Scientist: Which surface of the target does the binder cover?

Colleague: The target is a bacterial HicB-like antitoxin, and the binder covers a helix face, the neighbouring strands and their loops. All structures and outcomes here are computed predictions, with nothing measured.

Scientist: The target sequence is: MVKKTHKIKRTKFDGQLRFPIILRKEPEGGFTVLVPALPGCITFGRDIDEAQKMAKEAIELYLEDMIERGEPIPNESPTYTGEVTIDLPRKTASFTHA

The starting 65-residue minibinder is: SVDLDKVRLVGAAQRPERGDILYLIKVRIGDEERKLKVLVNEPMPETGREADAAALRIAKEALAQ

Backbone model:
């Protein structure tokens, strides 16, 4: 933005922001929703459509709160997901929490 | 009296460098829907269901006046 005047506190941002989300199905049904760009942000939906709706609403309200407190909005960073396969030792494994 | 059957978590997020958890909660009171922002000093929930359950307790405490 090439504007000389800093007016970000005057109004909400009127462009589009993209935030990756992670949906993790729960054993009892429903989805835990994580928003990596808002560290620690979590919500819940009973199905995928609801999870997406809850994520959107959560992100919007948390951004409003950050703007009200004068905190910078997180720049969207590329998010990549992947999996690694771990072979556990048979019958002797103890799970430790780290 | 307030019926909190319609309490729903919007989200829970930890504020940077503070440890407090900000809960955003929707509640329905009669025909009206309200949004609550409540800061709590509690461990971050590990699952969405855990956060959802905490939202019910937190909303009840916030509205019990």
């Amino acid at each position: 933005m090439v504007k000389k005047t800093h007016k970000i506190k005057r109004t909400k941002f009127d462009g589009q922001l993209r935030f990756p989300i992670i949906l993790r199905k729960e054993p009892e049904g429903g989805f835990t929703v994580l928003v990596p760009a808002l560290p620690g942000c979590i919500t819940f939906g009973r199905d995928i459509d609801e999870a997406q709706k809850m994520a959107k609403e959560a992100i919007e309200l948390y951004l409003e709160d950050m703007i009200e407190r004068g905190e910078p909005i997180p720049n969207e960073s590329p998010t990549y997901t992947g999996e690694v396969t771990i072979d556990l030792p048979r019958k002797t494994a103890s799970f430790t929490h780290a | 009296s307030v019926d909190l059957d319609k309490v729903r978590l919007v989200g829970a997020a930890q504020r940077p460098e503070r440890g407090d958890i900000l809960y955003l909660i929707k509640v329905r009171i009669g025909d009206e829907e309200r949004k609550l922002k409540v800061l709590v000093n509690e461990p971050m929930p590990e699952t969405g269901r855990e956060a959802d359950a905490a939202a019910l307790r937190i909303a009840k405490e916030a509205l019990a006046q």

Each variant is built on and compared with the incumbent, the best design so far. Is binding predicted to be tighter or looser after K37E+R49K?

Colleague: Much looser, with no reliable docking. The binder's Lys37, in strand 3, pairs with the target's Glu68, which glutamate could repel. Arg49, in the binder's helix, pairs with the target's Glu26 and Glu28 and lies against Phe44. Lysine keeps the charge but offers fewer hydrogen bonds. Either replacement could be responsible.

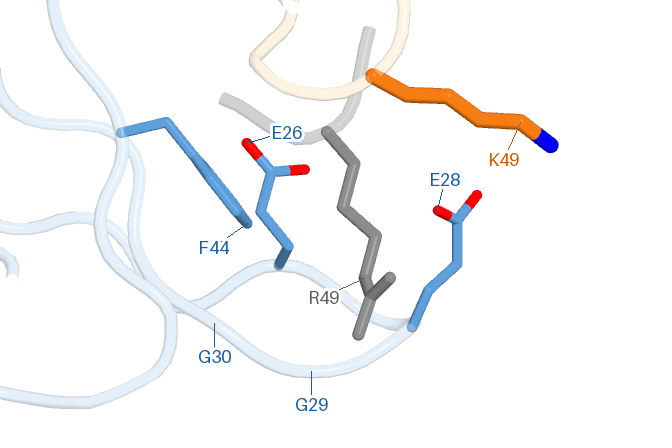
R49K beside the target's Glu26, Glu28 and Phe44, with the old side chain gray, the new one orange and target residues blue. In every panel, a dashed line is a polar contact in that particular model; some don't hold up in repeat predictions, and the text doesn't count them.

Scientist: Does the model have the binder binding better with L24M?

Colleague: No, about the same. In strand 2, methionine rests against the target's Leu61 and Tyr62 just as leucine does, so either hydrophobic side chain seems to serve. The starting design stays.

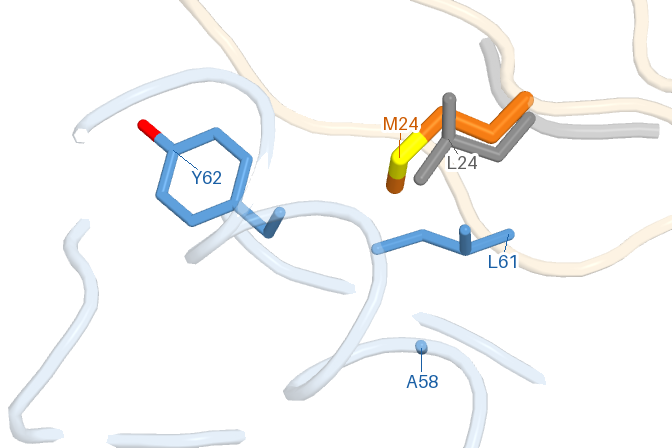
L24M with the target's Ala58, Leu61 and Tyr62.

Scientist: Is L9R+K35R+K37A+T47I bad news for predicted binding?

Colleague: Yes, very bad, and no trustworthy complex emerges. Arginine replaces strand 1's Leu9, which lies against the target's Thr43. In strand 3, position 35 keeps the charge that pairs with the target's Glu57, but Ala37 cannot pair with Glu68. The binder's loop residue Thr47 only grazes the target. The blame cannot be divided.

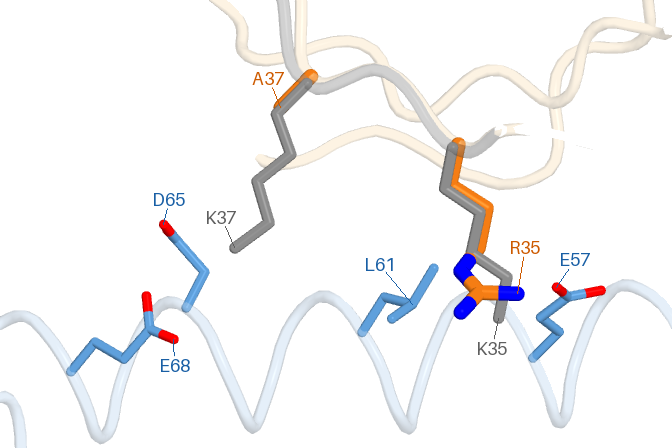
K35R+K37A, laid onto the incumbent's pose, with the target's Glu57, Leu61, Asp65 and Glu68.

Scientist: Does Q14E+L24Q+K26Q+E46R leave predicted affinity intact?

Colleague: No, it drops sharply. In strand 2, polar Gln24 keeps the target's Leu61 but loses Tyr62, and neutral Gln26 gives up the salt bridge to Glu57. Strand 1's Glu14 gains a backbone hydrogen bond to the target's Gly40, and the loop's Arg46 retains one to Arg24. The strand 2 losses are plausible causes, though neither is isolated.

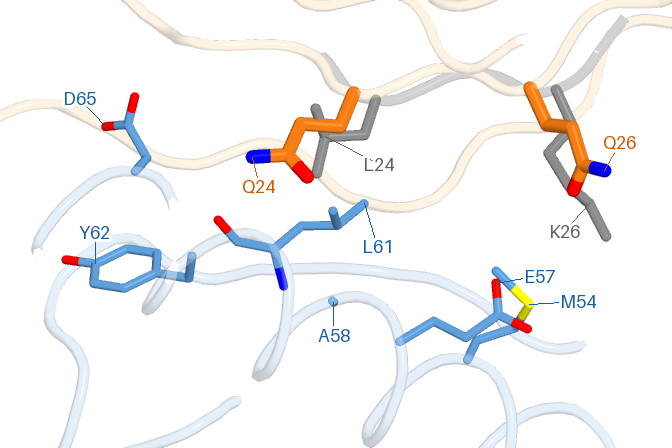
L24Q+K26Q with the target's Glu57, Leu61 and Tyr62.

Scientist: Tighter or looser predicted binding after L9Q+R15F?

Colleague: Tighter, so this variant becomes the incumbent. In strand 1, Gln9 leaves the target's Thr43 and just brushes Met54. Phe15 gives up a salt bridge to the target's Asp65 and lies against Tyr62 and Arg69, without arginine's like charge. The binder also shifts, bringing its Ala13 onto the target's Ala58 and its Pro16 onto Pro39. Neither replacement can take the credit yet.

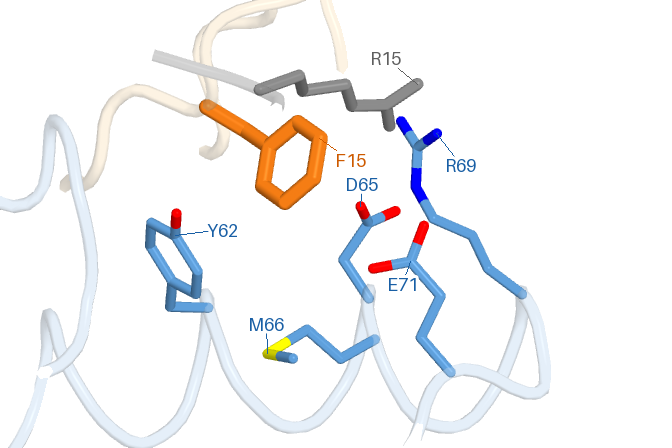
R15F with the target's Tyr62, Asp65 and Arg69.

Scientist: Is the binder expected to bind better with E17K+K26D+T47E+R49K?

Colleague: No, far worse, and its placement becomes uncertain. Two charge reversals threaten salt bridges, from the binder's Glu17 in strand 1 to the target's Arg69, and from its Lys26 to the target's Glu57. Glu47 adds an acid near the target's Glu26, while position 49 again loses arginine. Any of these could contribute.

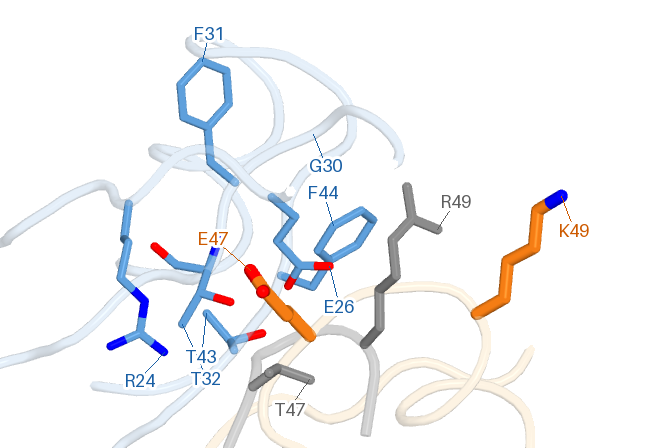
T47E+R49K, laid onto the incumbent's pose, with the target's Arg24, Glu26, Thr32 and Phe44.

Scientist: Does K26R spell trouble for binding in the model?

Colleague: Yes, binding weakens. The binder's Lys26 pairs with the target's Glu57 and leans on Leu61. Arginine keeps Leu61 but pairs with Glu64 instead, and sits against the target's positively charged Arg10. The binder's Pro16 and Glu17 also lose contacts. Charge alone seems insufficient here, and lysine's shape may matter.

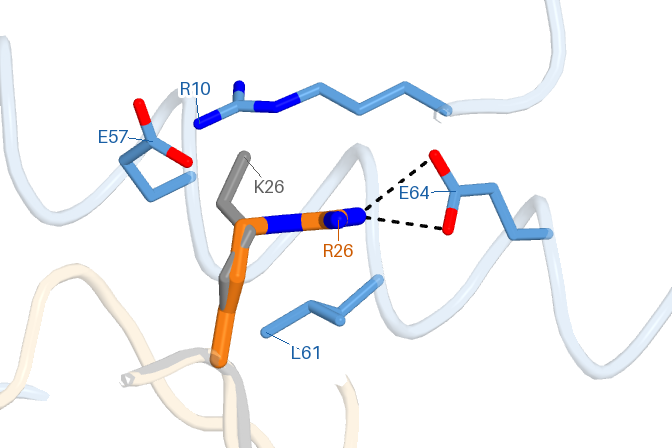
K26R, with the old binder laid onto the new pose, beside the target's Arg10, Glu57, Leu61 and Glu64.

Scientist: Does computed affinity survive K35N intact?

Colleague: No, it drops. In the incumbent, strand 3's Lys35 lies along the target's Leu61 and pairs with Glu64. Asparagine hardly reaches either, probably because it is short and neutral. The binder's Pro16 also comes away from the target's Pro39 and Gly40.

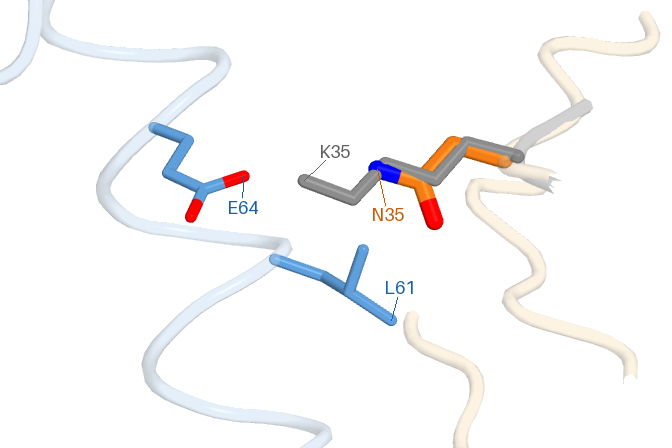
K35N, with the old binder laid onto the new pose, beside the target's Leu61 and Glu64.

Scientist: Is modelled binding tighter or looser after G48F+R49Y?

Colleague: Far looser, without a dependable binding arrangement. In the binder's helix, Gly48 hydrogen-bonds through its backbone to the target's Glu26 and Thr32, a close approach that phenylalanine may obstruct. Tyrosine cannot reproduce Arg49's salt bridges to the target's Glu26 and Glu28. Both explanations remain open.

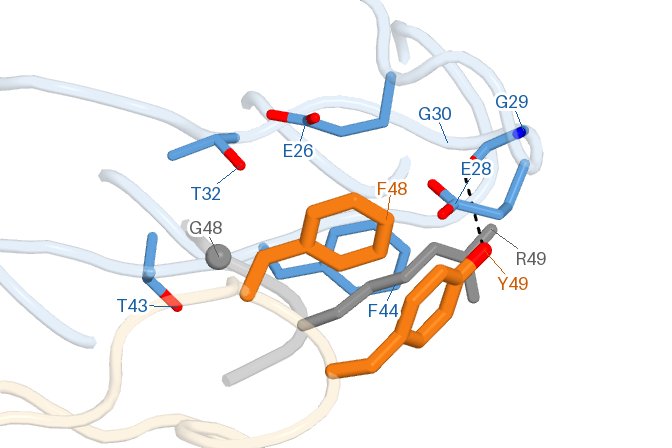
G48F+R49Y with the target's Glu26, Glu28, Thr32 and Phe44.

Scientist: Is the binder predicted to bind better with F15R?

Colleague: Yes, better, and this is the new incumbent. The restored arginine keeps phenylalanine's contact with the target's Tyr62 and adds salt bridges to Asp65 and Glu71, which apparently outweigh the like charge of Arg69. Only L9Q now differs from the start, suggesting that it drove the gain when paired with R15F.

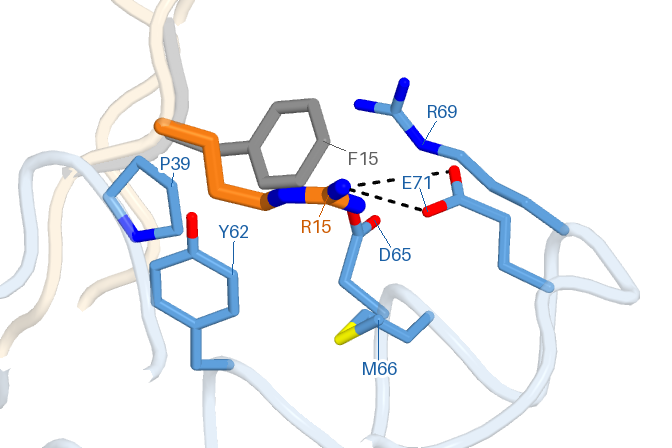
F15R with the target's Tyr62, Asp65, Arg69 and Glu71.

Scientist: Is Q14L+R34I bad news for expected binding?

Colleague: Neither good nor bad, and the incumbent stays. The binder's Gln14 hydrogen-bonds to the backbone of the target's Ile42, whereas leucine only skims that region. In strand 3, Arg34 has no lasting contact and isoleucine just brushes the target's His6. The lost hydrogen bond looks dispensable.

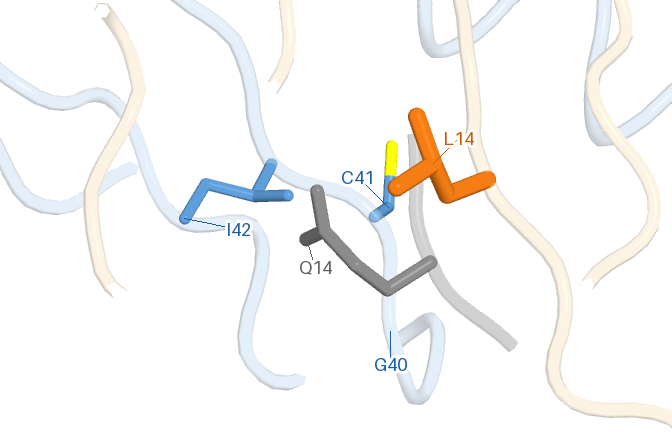
Q14L with the target's Gly40, Cys41 and Ile42.

Scientist: Is predicted affinity preserved with R15Y+K37R?

Colleague: No, it falls. The binder's Tyr15 still meets the target's Tyr62, but hydrogen bonds to Asp65 and Arg69 replace the salt bridges to Asp65 and Glu71. The binder's Arg37 keeps Asp65, loses Glu68 and approaches the positive Arg69. Poorer charge pairing at either position could explain the fall.

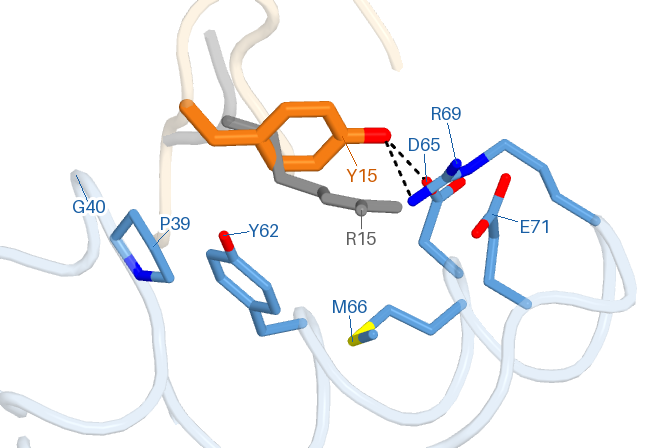
R15Y with the target's Tyr62, Asp65, Arg69 and Glu71.

Scientist: Tighter or looser, by prediction, after Q9L+Q14L+R34I+A62R?

Colleague: Tighter, and all four replacements enter the incumbent. The binder's Leu9 only grazes the target's Met54, Leu14 skims the region around Gly40, and neither Ile34 nor the helix's Arg62 holds a contact. Elsewhere, the binder's Asp52 gains contact with the target's Thr43 and a hydrogen bond to Phe44's backbone. Since Q14L+R34I alone changes little, Q9L or A62R presumably contributes, but the replaced residues' contacts do not explain how.

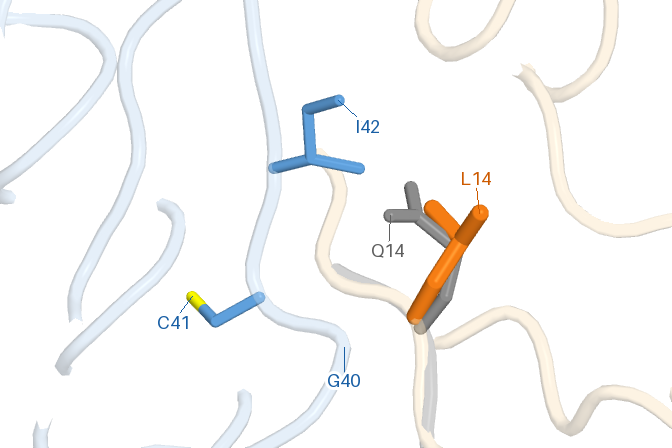
Q14L with the target's Gly40, Cys41 and Ile42.

Scientist: Does the model give better binding with L14E+I21V+D31S+I34R?

Colleague: No, much worse. The binder's Glu14 forms a backbone hydrogen bond with the target's Gly40, while position 21 in strand 2, 31 in a loop and 34 in strand 3 make no sustained contact before or after. The binder shifts, its Ala13 leaving the target's Ala58 and its Arg15 losing Tyr62 and Glu71. That shift may be the cost, though its cause is not isolated.

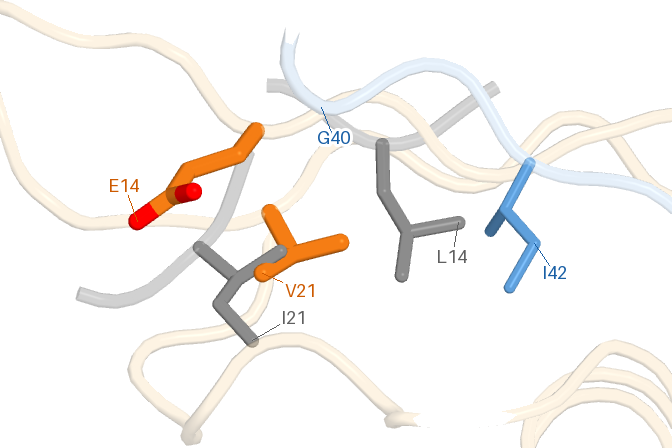
L14E+I21V with the target's Gly40 and Ile42.

Scientist: Is L24F+R49S bad news for computed binding?

Colleague: Yes, it weakens. The binder's Phe24 trades the target's Leu61 for Tyr62 while keeping Asp65. Ser49 still hydrogen-bonds to the target's Glu26 and touches Phe44, but loses the salt bridge and the bond to Gly29's backbone. Either the ring's bulk or the missing charge may be responsible.

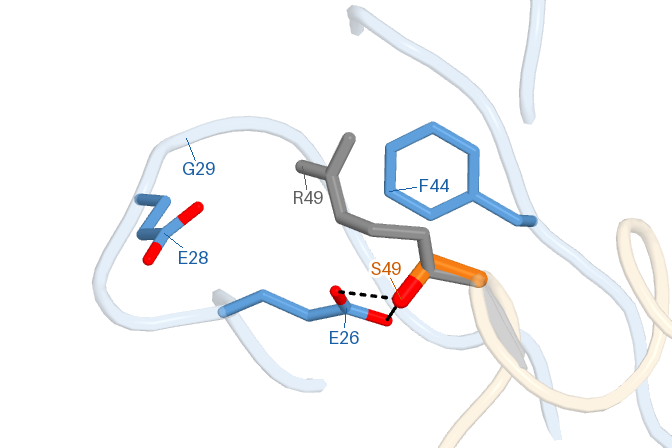
R49S with the target's Glu26, Glu28, Gly29 and Phe44.

Scientist: Does E17D+K37L leave modelled affinity intact?

Colleague: Yes, about intact, so the incumbent stays. The binder's shorter Asp17 loses the salt bridge to the target's Arg69. Leu37 gives up those to the target's Asp65 and Glu68, only brushing Asp65 and the N-terminal segment. These pairings seem expendable in this design.

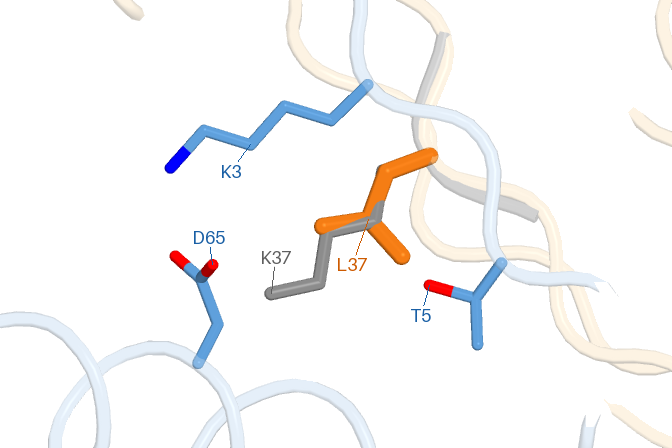
K37L, with the old binder laid onto the new pose, beside the target's Lys3, Thr5 and Asp65.

Scientist: Which design is best overall?

Colleague: The one from Q9L+Q14L+R34I+A62R, which has a confidently modelled interface and is predicted to bind far better than the start. With positions 9 and 15 restored, its net changes are Q14L+R34I+A62R.

Its sequence is: SVDLDKVRLVGAALRPERGDILYLIKVRIGDEEIKLKVLVNEPMPETGREADAAALRIAKERLAQ

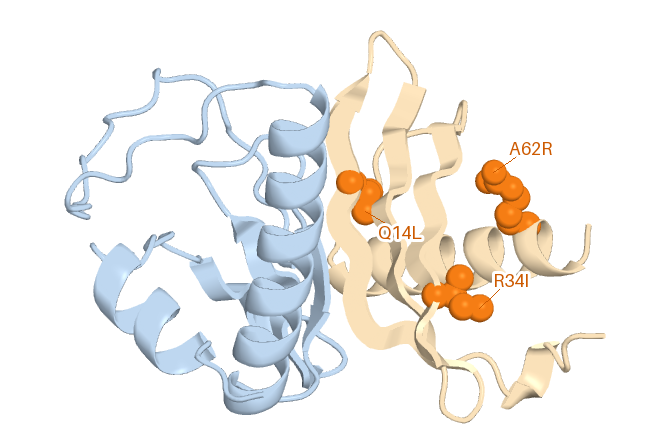
The whole final complex, with the target pale blue, the binder pale orange and side chains that differ from the start as orange spheres.

Scientist: So what does this target want from a binder?

Colleague: The predictions favor hydrophobic contact with its helix, ringed by positive charges. The binder's Ala13 covers the target's Ala58 and Tyr62, and position 24 suits leucine, or methionine, against Leu61. Position 15 favors arginine for the target's Asp65 and Glu71, while 26 and 35 favor lysines that lie along Leu61 and reach Glu57 and Glu64.

On the target's strands, the predictions favor keeping the binder's Gly48 close to Glu26 and Thr32, its Arg49 paired with Glu26, and its Asp52 against Thr43 and Phe44. Asp52 is never varied, and positions 48 and 49 change only alongside others, so that advice is less certain.

They argue against aromatics at binder position 15, arginine at 26 and asparagine at 35. Glutamate at 14 and the loss of Lys26 to glutamine or aspartate appear only in much weaker predicted combinations. Positions 17 and 37 look more forgiving, although the variants reversing their charges also fare badly in the model.